Designing a minibinder against a Streptomyces flavin reductase-like protein

The target is a flavin reductase-like domain-containing protein from Streptomyces.

Target sequence: MAAPSFPTDHTATTDFQQVMSGHAAGVAVVTASGAGIPTGLTVTSLTSFSSLPPSVCFNVRMTARSHSPIVEADSIGVHLLTARQRRIAEVFSSRAVDKFSGLDWSWDGSVPRLPGTLAYLLCLPVAVFGHHDHSLVVAEVKRIESQEGTPLIYLRRSLGWRLVTGNP

Starting binder, 74 residues: MADPKTAEELAARLERLARAAGFRRMRIYRRPNGGRWFRVYSGDGRSFVSVRLPDDGDPATRRLALRIVRDFIA

Folding the sequences together gives this model.
């Protein structure tokens, strides 16, 4: 009996997505503005990059409407979402052109700010790695605002998982 | 040698490092918000790294830019 092998074409893309769906991730929304127009997108790829200087990184598809505003900005907002902010995550992962009119938000200088998040990081993009159709953006953290709360989790292509600390 | 103190010194350092490592495609450019950036491409053109060239900014930011490009061209 032959050992299983991984596919190497469009089937490999499907297997990759299935495997990655089992990787639990926090959910963030990155915001920016271009020509005074607010934009943003949901990412599940946010991670710390360095502690000195404090920095984070995340992926953005180059064809996303928010790509150029994010990589060209002097400031961007990074929002770690709470478990109660599933709707916000869904809005910013959608194809909608206007994502802001149905939400509470405000300007922090040139950066669209979403209230009530687990954390808000005001950031400066400092490096961009390009590979094929995605950019990996590295951004230095200039200001941190945080509060207590339970993080929004993405797992099995689903939002709204609850973290429990139960004993049997 | 001392860390670069200006965007021009940083850019010159990055160009020298990339050329010494055999990279040929690189450029300095300005974004609409006035920031200057340095970009270097892989030989096949499928990959690149761009770093911001901060004027008189935090030395840690300039060191990070150097580290990032060094790692890419290594």
């Amino acid at each position: 009996m032959a050992a299983p092998s991984f596919p190497t074409d469009h089937t490999a893309t499907t297997d990759f997505q299935q495997v990655m769906s089992g990787h639990a991730a926090g959910v963030a929304v990155v915001t920016a503005s271009g020509a005074g127009i607010p934009t943003g997108l949901t990412v599940t790829s946010l991670t710390s990059f360095s502690s000195l200087p404090p920095s984070v990184c995340f992926n953005v598809r180059m064809t996303a409407r928010s790509h150029s505003p994010i990589v060209e900005a002097d400031s961007i907002g990074v929002h770690l979402l709470t478990a109660r902010q599933r709707r916000i995550a869904e809005v910013f992962s959608s194809r909608a052109v206007d994502k802001f009119s149905g939400l509470d938000w405000s300007w922090d200088g040139s950066v669209p700010r979403l209230p009530g998040t687990l954390a808000y990081l005001l950031c400066l993009p400092v490096a961009v790695f390009g590979h094929h159709d995605h950019s990996l953006v590295v951004a230095e953290v200039k200001r941190i605002e945080s509060q207590e709360g339970t993080p929004l989790i993405y797992l099995r292509r689903s939002l709204g998982w609850r973290l429990v600390t139960g004993n049997p | 040698m001392a860390d670069p103190k200006t965007a021009e010194e940083l850019a010159a350092r990055l160009e020298r490092l990339a050329r010494a490592a055999g990279f040929r495609r690189m450029r300095i450019y300005r974004r609409p918000n006035g920031g200057r950036w340095f970009r270097v491409y892989s030989g096949d053109g499928r990959s690149f790294v761009s770093v911001r060239l901060p004027d008189d900014g935090d030395p840690a930011t300039r060191r990070l830019a150097l580290r990032i490009v060094r790692d890419f061209i290594a």

The target's site centres on a strand running from L124 to H131, flanked by F49, P53 and E140 in one region and E72 to D74 in another. The binder pairs its third strand with this strand and lays its second helix alongside. All structures and effects on binding here come from computer modelling, and none are measured. Each candidate carries replacements in the binder and is compared with the template, the best design so far.

1. Problem: Binder F48, in the third strand, packs against target M62, V128 and G130 and forms a backbone hydrogen bond with G130. How does F48L fare? Solution: It ranks level with the template, which stays. Leucine keeps the backbone bond but loses the packing. Elsewhere, contacts with target H132 disappear, while binder D58 and T61 engage target K142, so gains may offset losses.

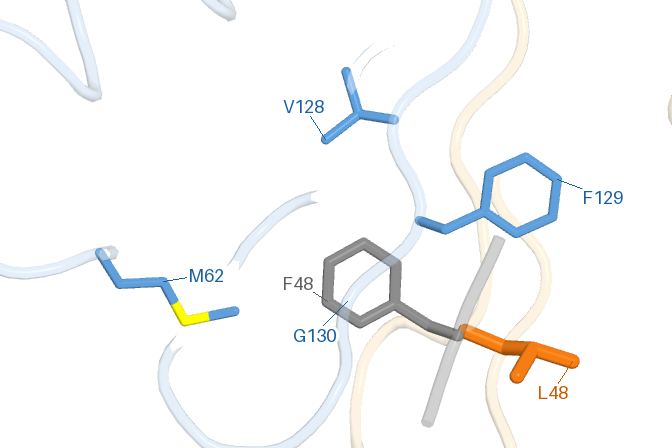
F48L near target M62, V128, F129 and G130, with the old side chain in gray, the new in orange and target residues in blue. The close-ups each come from a single predicted structure, whose polar contacts are dashed; the description keeps to bonds found in a majority of the models.

2. Problem: Binder S47, in the same strand, hydrogen-bonds to target H131. What follows from S47Q? Solution: The candidate scores below the template and is dropped. Glutamine rests against H131 without the hydrogen bond, and binder I68 loses touch with target F49. The longer side chain probably places its polar group poorly for so close a partner.

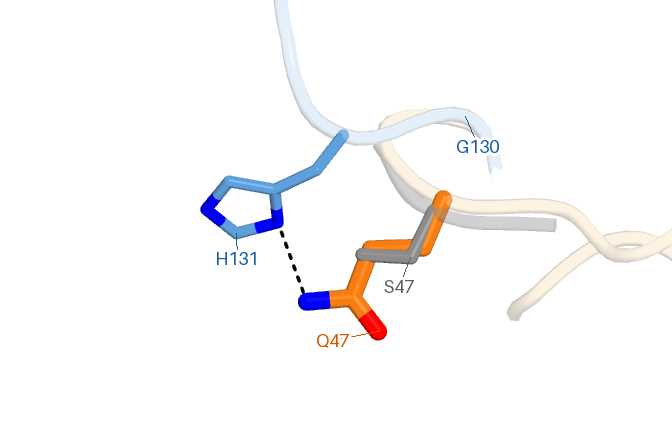
S47Q beside target G130 and H131.

3. Problem: Binder L64, on the second helix, packs against target F49 and P53. What does L64V do? Solution: This candidate is expected to be a weaker binder and is set aside. Valine makes no lasting target contact, and the hydrogen bonds from binder T61 to target E140 and binder N33 to target E72 vanish. Valine seems too short to reach the hydrophobic patch.

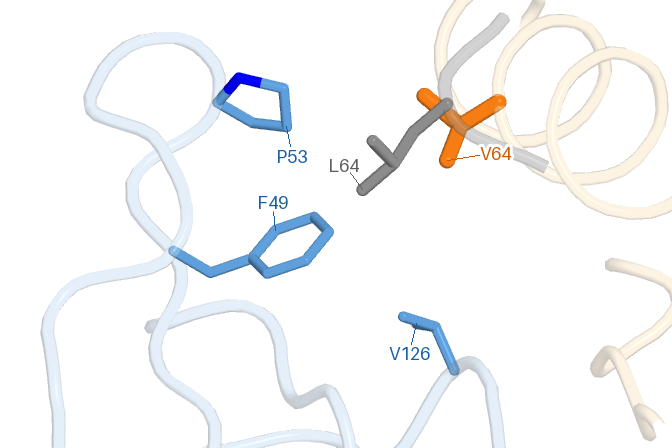
L64V with target F49, P53 and V126.

4. Problem: Binder S47 bonds to target H131, while binder F72, on the second helix, only grazes target F129. How does S47E/F72V compare? Solution: It ranks lower, so the template stands. V72 now packs on F129, but E47 loses the H131 bond and merely brushes target G130, and binder R46 lets go of target H132. Disruption at this end of the strand may outweigh the gains, though neither replacement is tested alone.

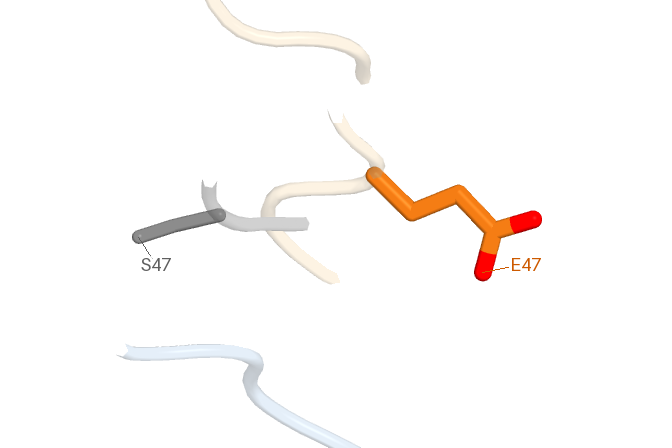
S47E, with the old binder laid onto the new pose and no target residue near enough to draw.

5. Problem: On the second helix, binder T61 hydrogen-bonds to target E140, and binder L64 lies against target F49 and P53. What is the effect of T61S/L64M? Solution: The pair scores above the template and replaces it. Serine retains the E140 bond, while methionine keeps leucine's contacts and also reaches E140. Its long, flexible side chain may fit the patch better, but the credit belongs to the pair. The gain comes even though binder R52 loses its salt bridge to target D74 and its bonds to the backbone of A73 and P125.

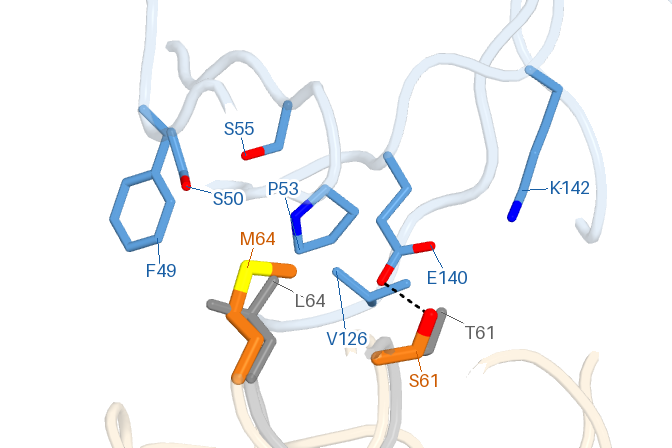
T61S/L64M among target F49, P53, V126 and E140.

6. Problem: Binder G34, in the second strand, has no regular target contact, and binder V51, in the third, lightly touches target V126 and A127. Where does G34A/V51L rank? Solution: It ranks far lower and is discarded. A34 skims target E72 to D74 and L51 packs on A127, but the helix loses contacts between binder M64 and target E140 and between binder I68 and target F49. Added bulk may shift the helix, or the fold may need glycine's flexibility.

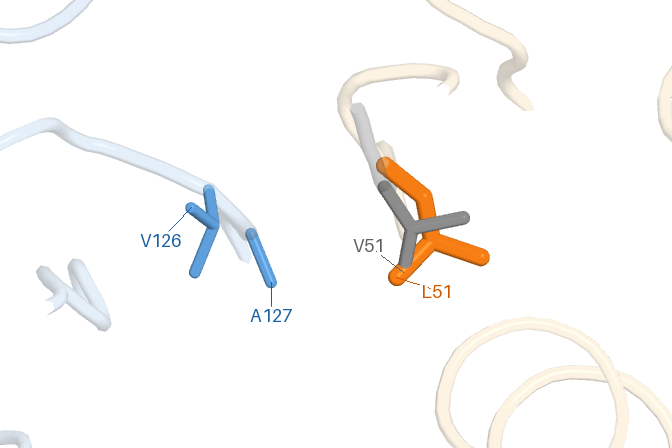
V51L next to target V126 and A127.

7. Problem: Binder R52, in the third strand, packs on target L124 and V126 and pairs with the V126 backbone. What happens with R52E? Solution: A much weaker binder is predicted, and the template is kept. Only the backbone bond survives at this position, and the helix loses contacts with target F49 and E140. Glutamate lacks arginine's reach and is probably repelled by acidic target D74.

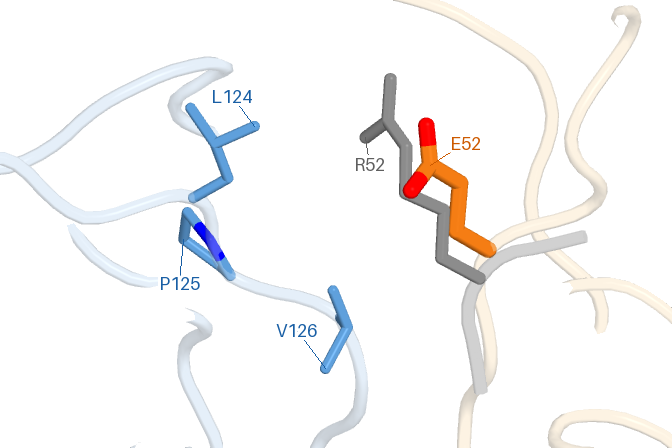
R52E alongside target L124, P125 and V126.

8. Problem: Binder G34 has no steady partner, and binder S61 hydrogen-bonds to target E140. How does G34L/S61T perform? Solution: It scores below the template and goes no further. Leucine packs on target E72, A73 and D74, and threonine keeps the E140 bond, but binder M64 no longer touches E140. Threonine's methyl group may hinder methionine, or leucine may suit this acidic surface poorly.

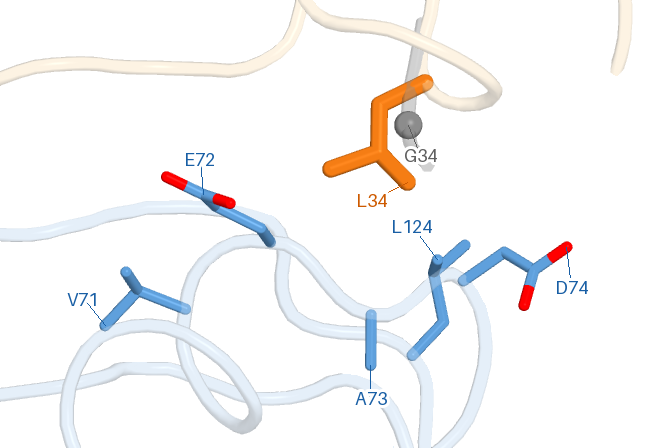
G34L facing target E72, A73 and D74.

9. Problem: Binder S61 meets target E140 through its hydroxyl group. What does S61N bring? Solution: The candidate ranks lower and is not kept. Asparagine hardly reaches E140, and binder M64 and I68 lose contact with target E140 and F49, respectively. Binder R52 regains its salt bridge to target D74, evidently without compensating. A compact hydroxyl seems to fit position 61 better than an amide.

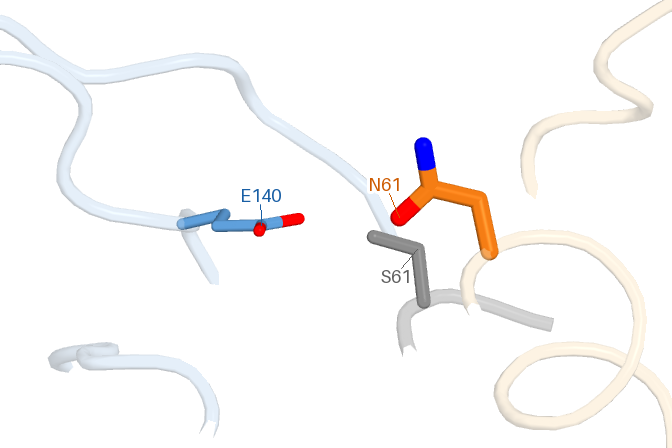
S61N near target E140.

10. Problem: Binder R46, in the loop before the third strand, packs on target H132 and shares a backbone hydrogen bond with it. How does R46Q compare? Solution: It scores about the same, leaving the template in place. Glutamine preserves both contacts and adds a hydrogen bond to H132. Arginine's charge appears dispensable, and the extra bond brings no clear benefit.

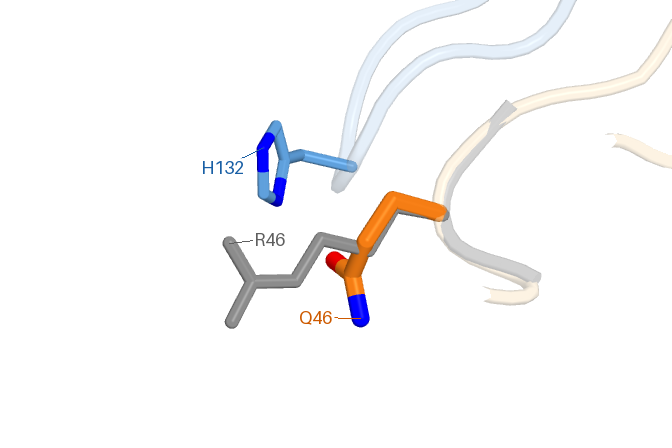
R46Q beside target H132.

11. Problem: Binder R46 contacts target H132, and binder V49, in the third strand, packs on target F129. What comes of R46M/V49I? Solution: Predicted binding is essentially unchanged, and the template remains. Methionine keeps the packing and backbone bond with H132, and isoleucine still meets F129. Both positions seem tolerant while those contacts persist.

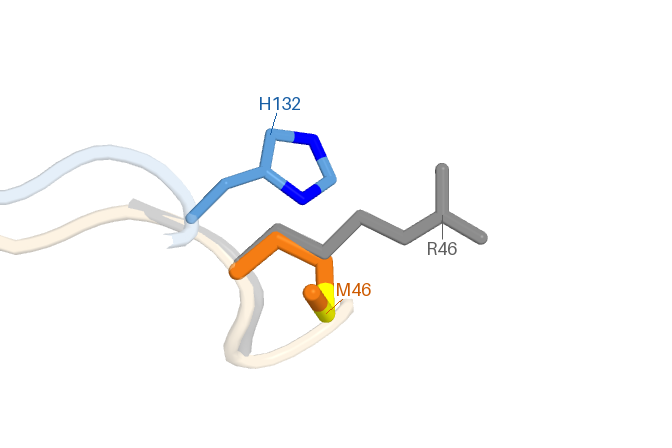
R46M beside target H132.

12. Problem: Binder S47 forms a hydrogen bond with target H131. What is the result of S47N? Solution: The candidate is expected to be a weaker binder and is dropped. Asparagine still bonds to H131, but binder R46 loses its backbone bond to target H132. That loss also accompanies F48L without penalty, so it is an incomplete explanation. Every alternative tried at 47 is larger than serine, suggesting that size matters.

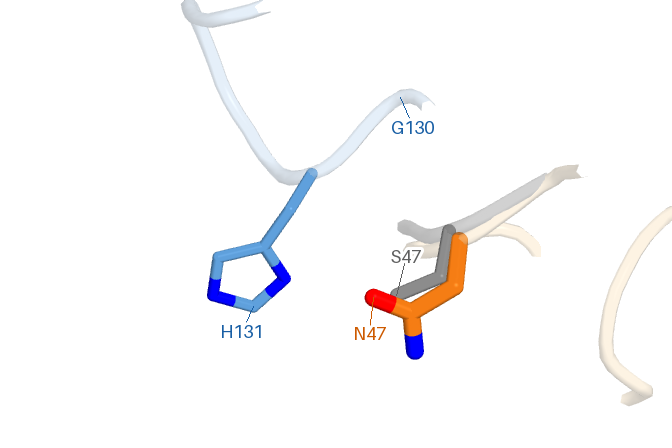
S47N with target G130 and H131.

13. Problem: In the template, binder R31, on the first strand, packs on target E72 and bonds to the target V71 backbone, while binder R46 contacts target H132. How does R31L/R46E fare? Solution: It ranks higher and becomes the template. Leucine keeps the E72 packing but gives up the V71 bond; glutamate keeps the H132 contacts and adds a hydrogen bond. Since R46Q adds such a bond to no effect, the contacts alone do not explain the gain. Glutamate's charge, the leucine or both could be responsible.

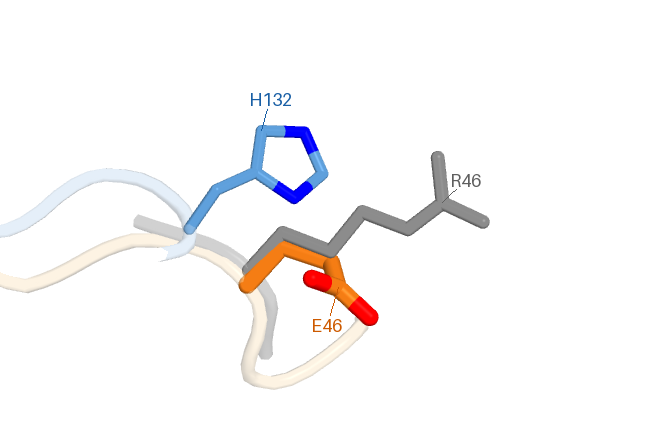
R46E beside target H132.

14. Problem: Binder R52 lies across target L124 and V126, with a backbone bond to V126. What does R52Y do? Solution: It scores below the template, which is retained. Tyrosine holds both V126 contacts but misses L124. Like glutamate, it loses that packing and the positive charge, so arginine's length and charge may both count.

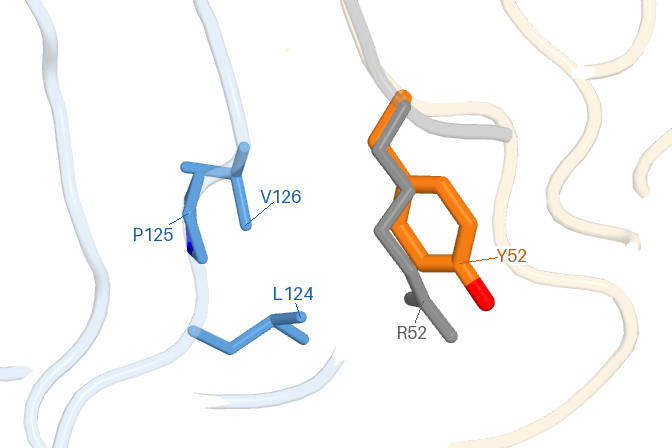
R52Y with target L124, P125 and V126.

15. Problem: On the second helix, binder M64 packs on target F49, P53 and E140, and binder I68 on target F49 and F129. Where does M64V/I68Y stand? Solution: It ranks lower and is set aside. Tyrosine adds contact with target A127, but valine has no stable partner, and binder S61 loses its E140 bond. The resemblance to L64V suggests that valine is again too short; tyrosine's own effect remains unknown.

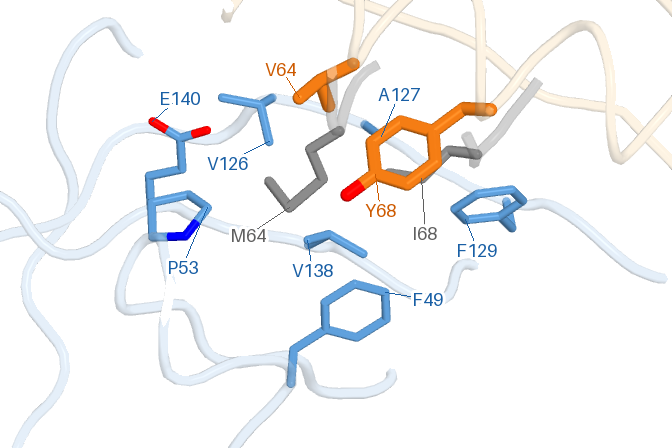
M64V/I68Y among target F49, P53, A127, F129 and E140.

16. Problem: Binder P54, in the loop after the third strand, makes no consistent target contact. What follows from P54Q? Solution: The candidate is expected to be a stronger binder and is adopted. Glutamine hydrogen-bonds to target E140, and binder D58 no longer sits close to that like charge. Binder R52 also recovers its salt bridge to target D74 and its bonds to the A73 and P125 backbone. The new donor probably helps, and removing proline may let the loop settle more favorably.

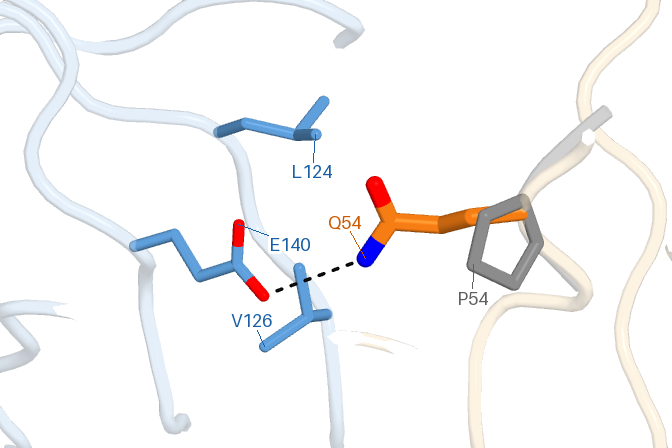
P54Q near target L124, V126 and E140.

The best design overall carries R31L/R46E/P54Q/T61S/L64M. It scores far above the starting binder, and its interface is predicted with confidence.

Final sequence: MADPKTAEELAARLERLARAAGFRRMRIYRLPNGGRWFRVYSGDGESFVSVRLQDDGDPASRRMALRIVRDFIA

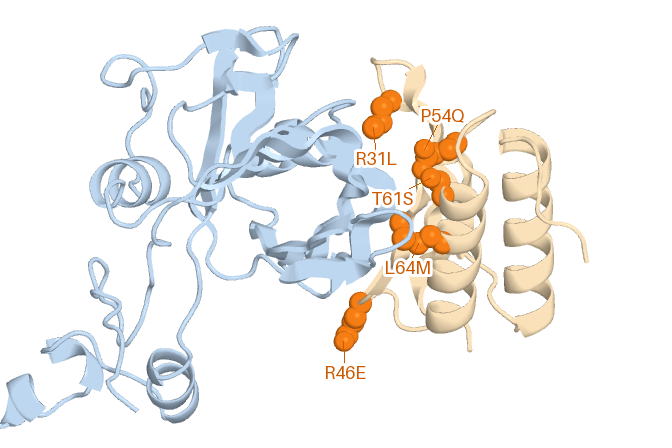
The whole final complex, with the target in pale blue, the binder in pale orange and side chains that differ from the start as orange spheres.

The predictions favor a binder whose positions 46, 48, 50 and 52 pair through the backbone with target H132, G130, V128 and V126, with W37 and V49 packing on the same strand. They prefer a small serine at binder 47 for target H131, and a long, positive arginine at 52 for target L124 and D74. On the helix, they favor methionine at 64, alongside I68, to cover the patch around target F49. Target E140 is best served by neutral donors, S61 and Q54. Binder positions 46, 48 and 49 appear more forgiving, although L31 and E46 together are favored.

The predictions argue against larger residues at 47, valine at 64, asparagine at 61, and glutamate or tyrosine at 52. Replacing G34 also looks risky, though it is only tried alongside other replacements.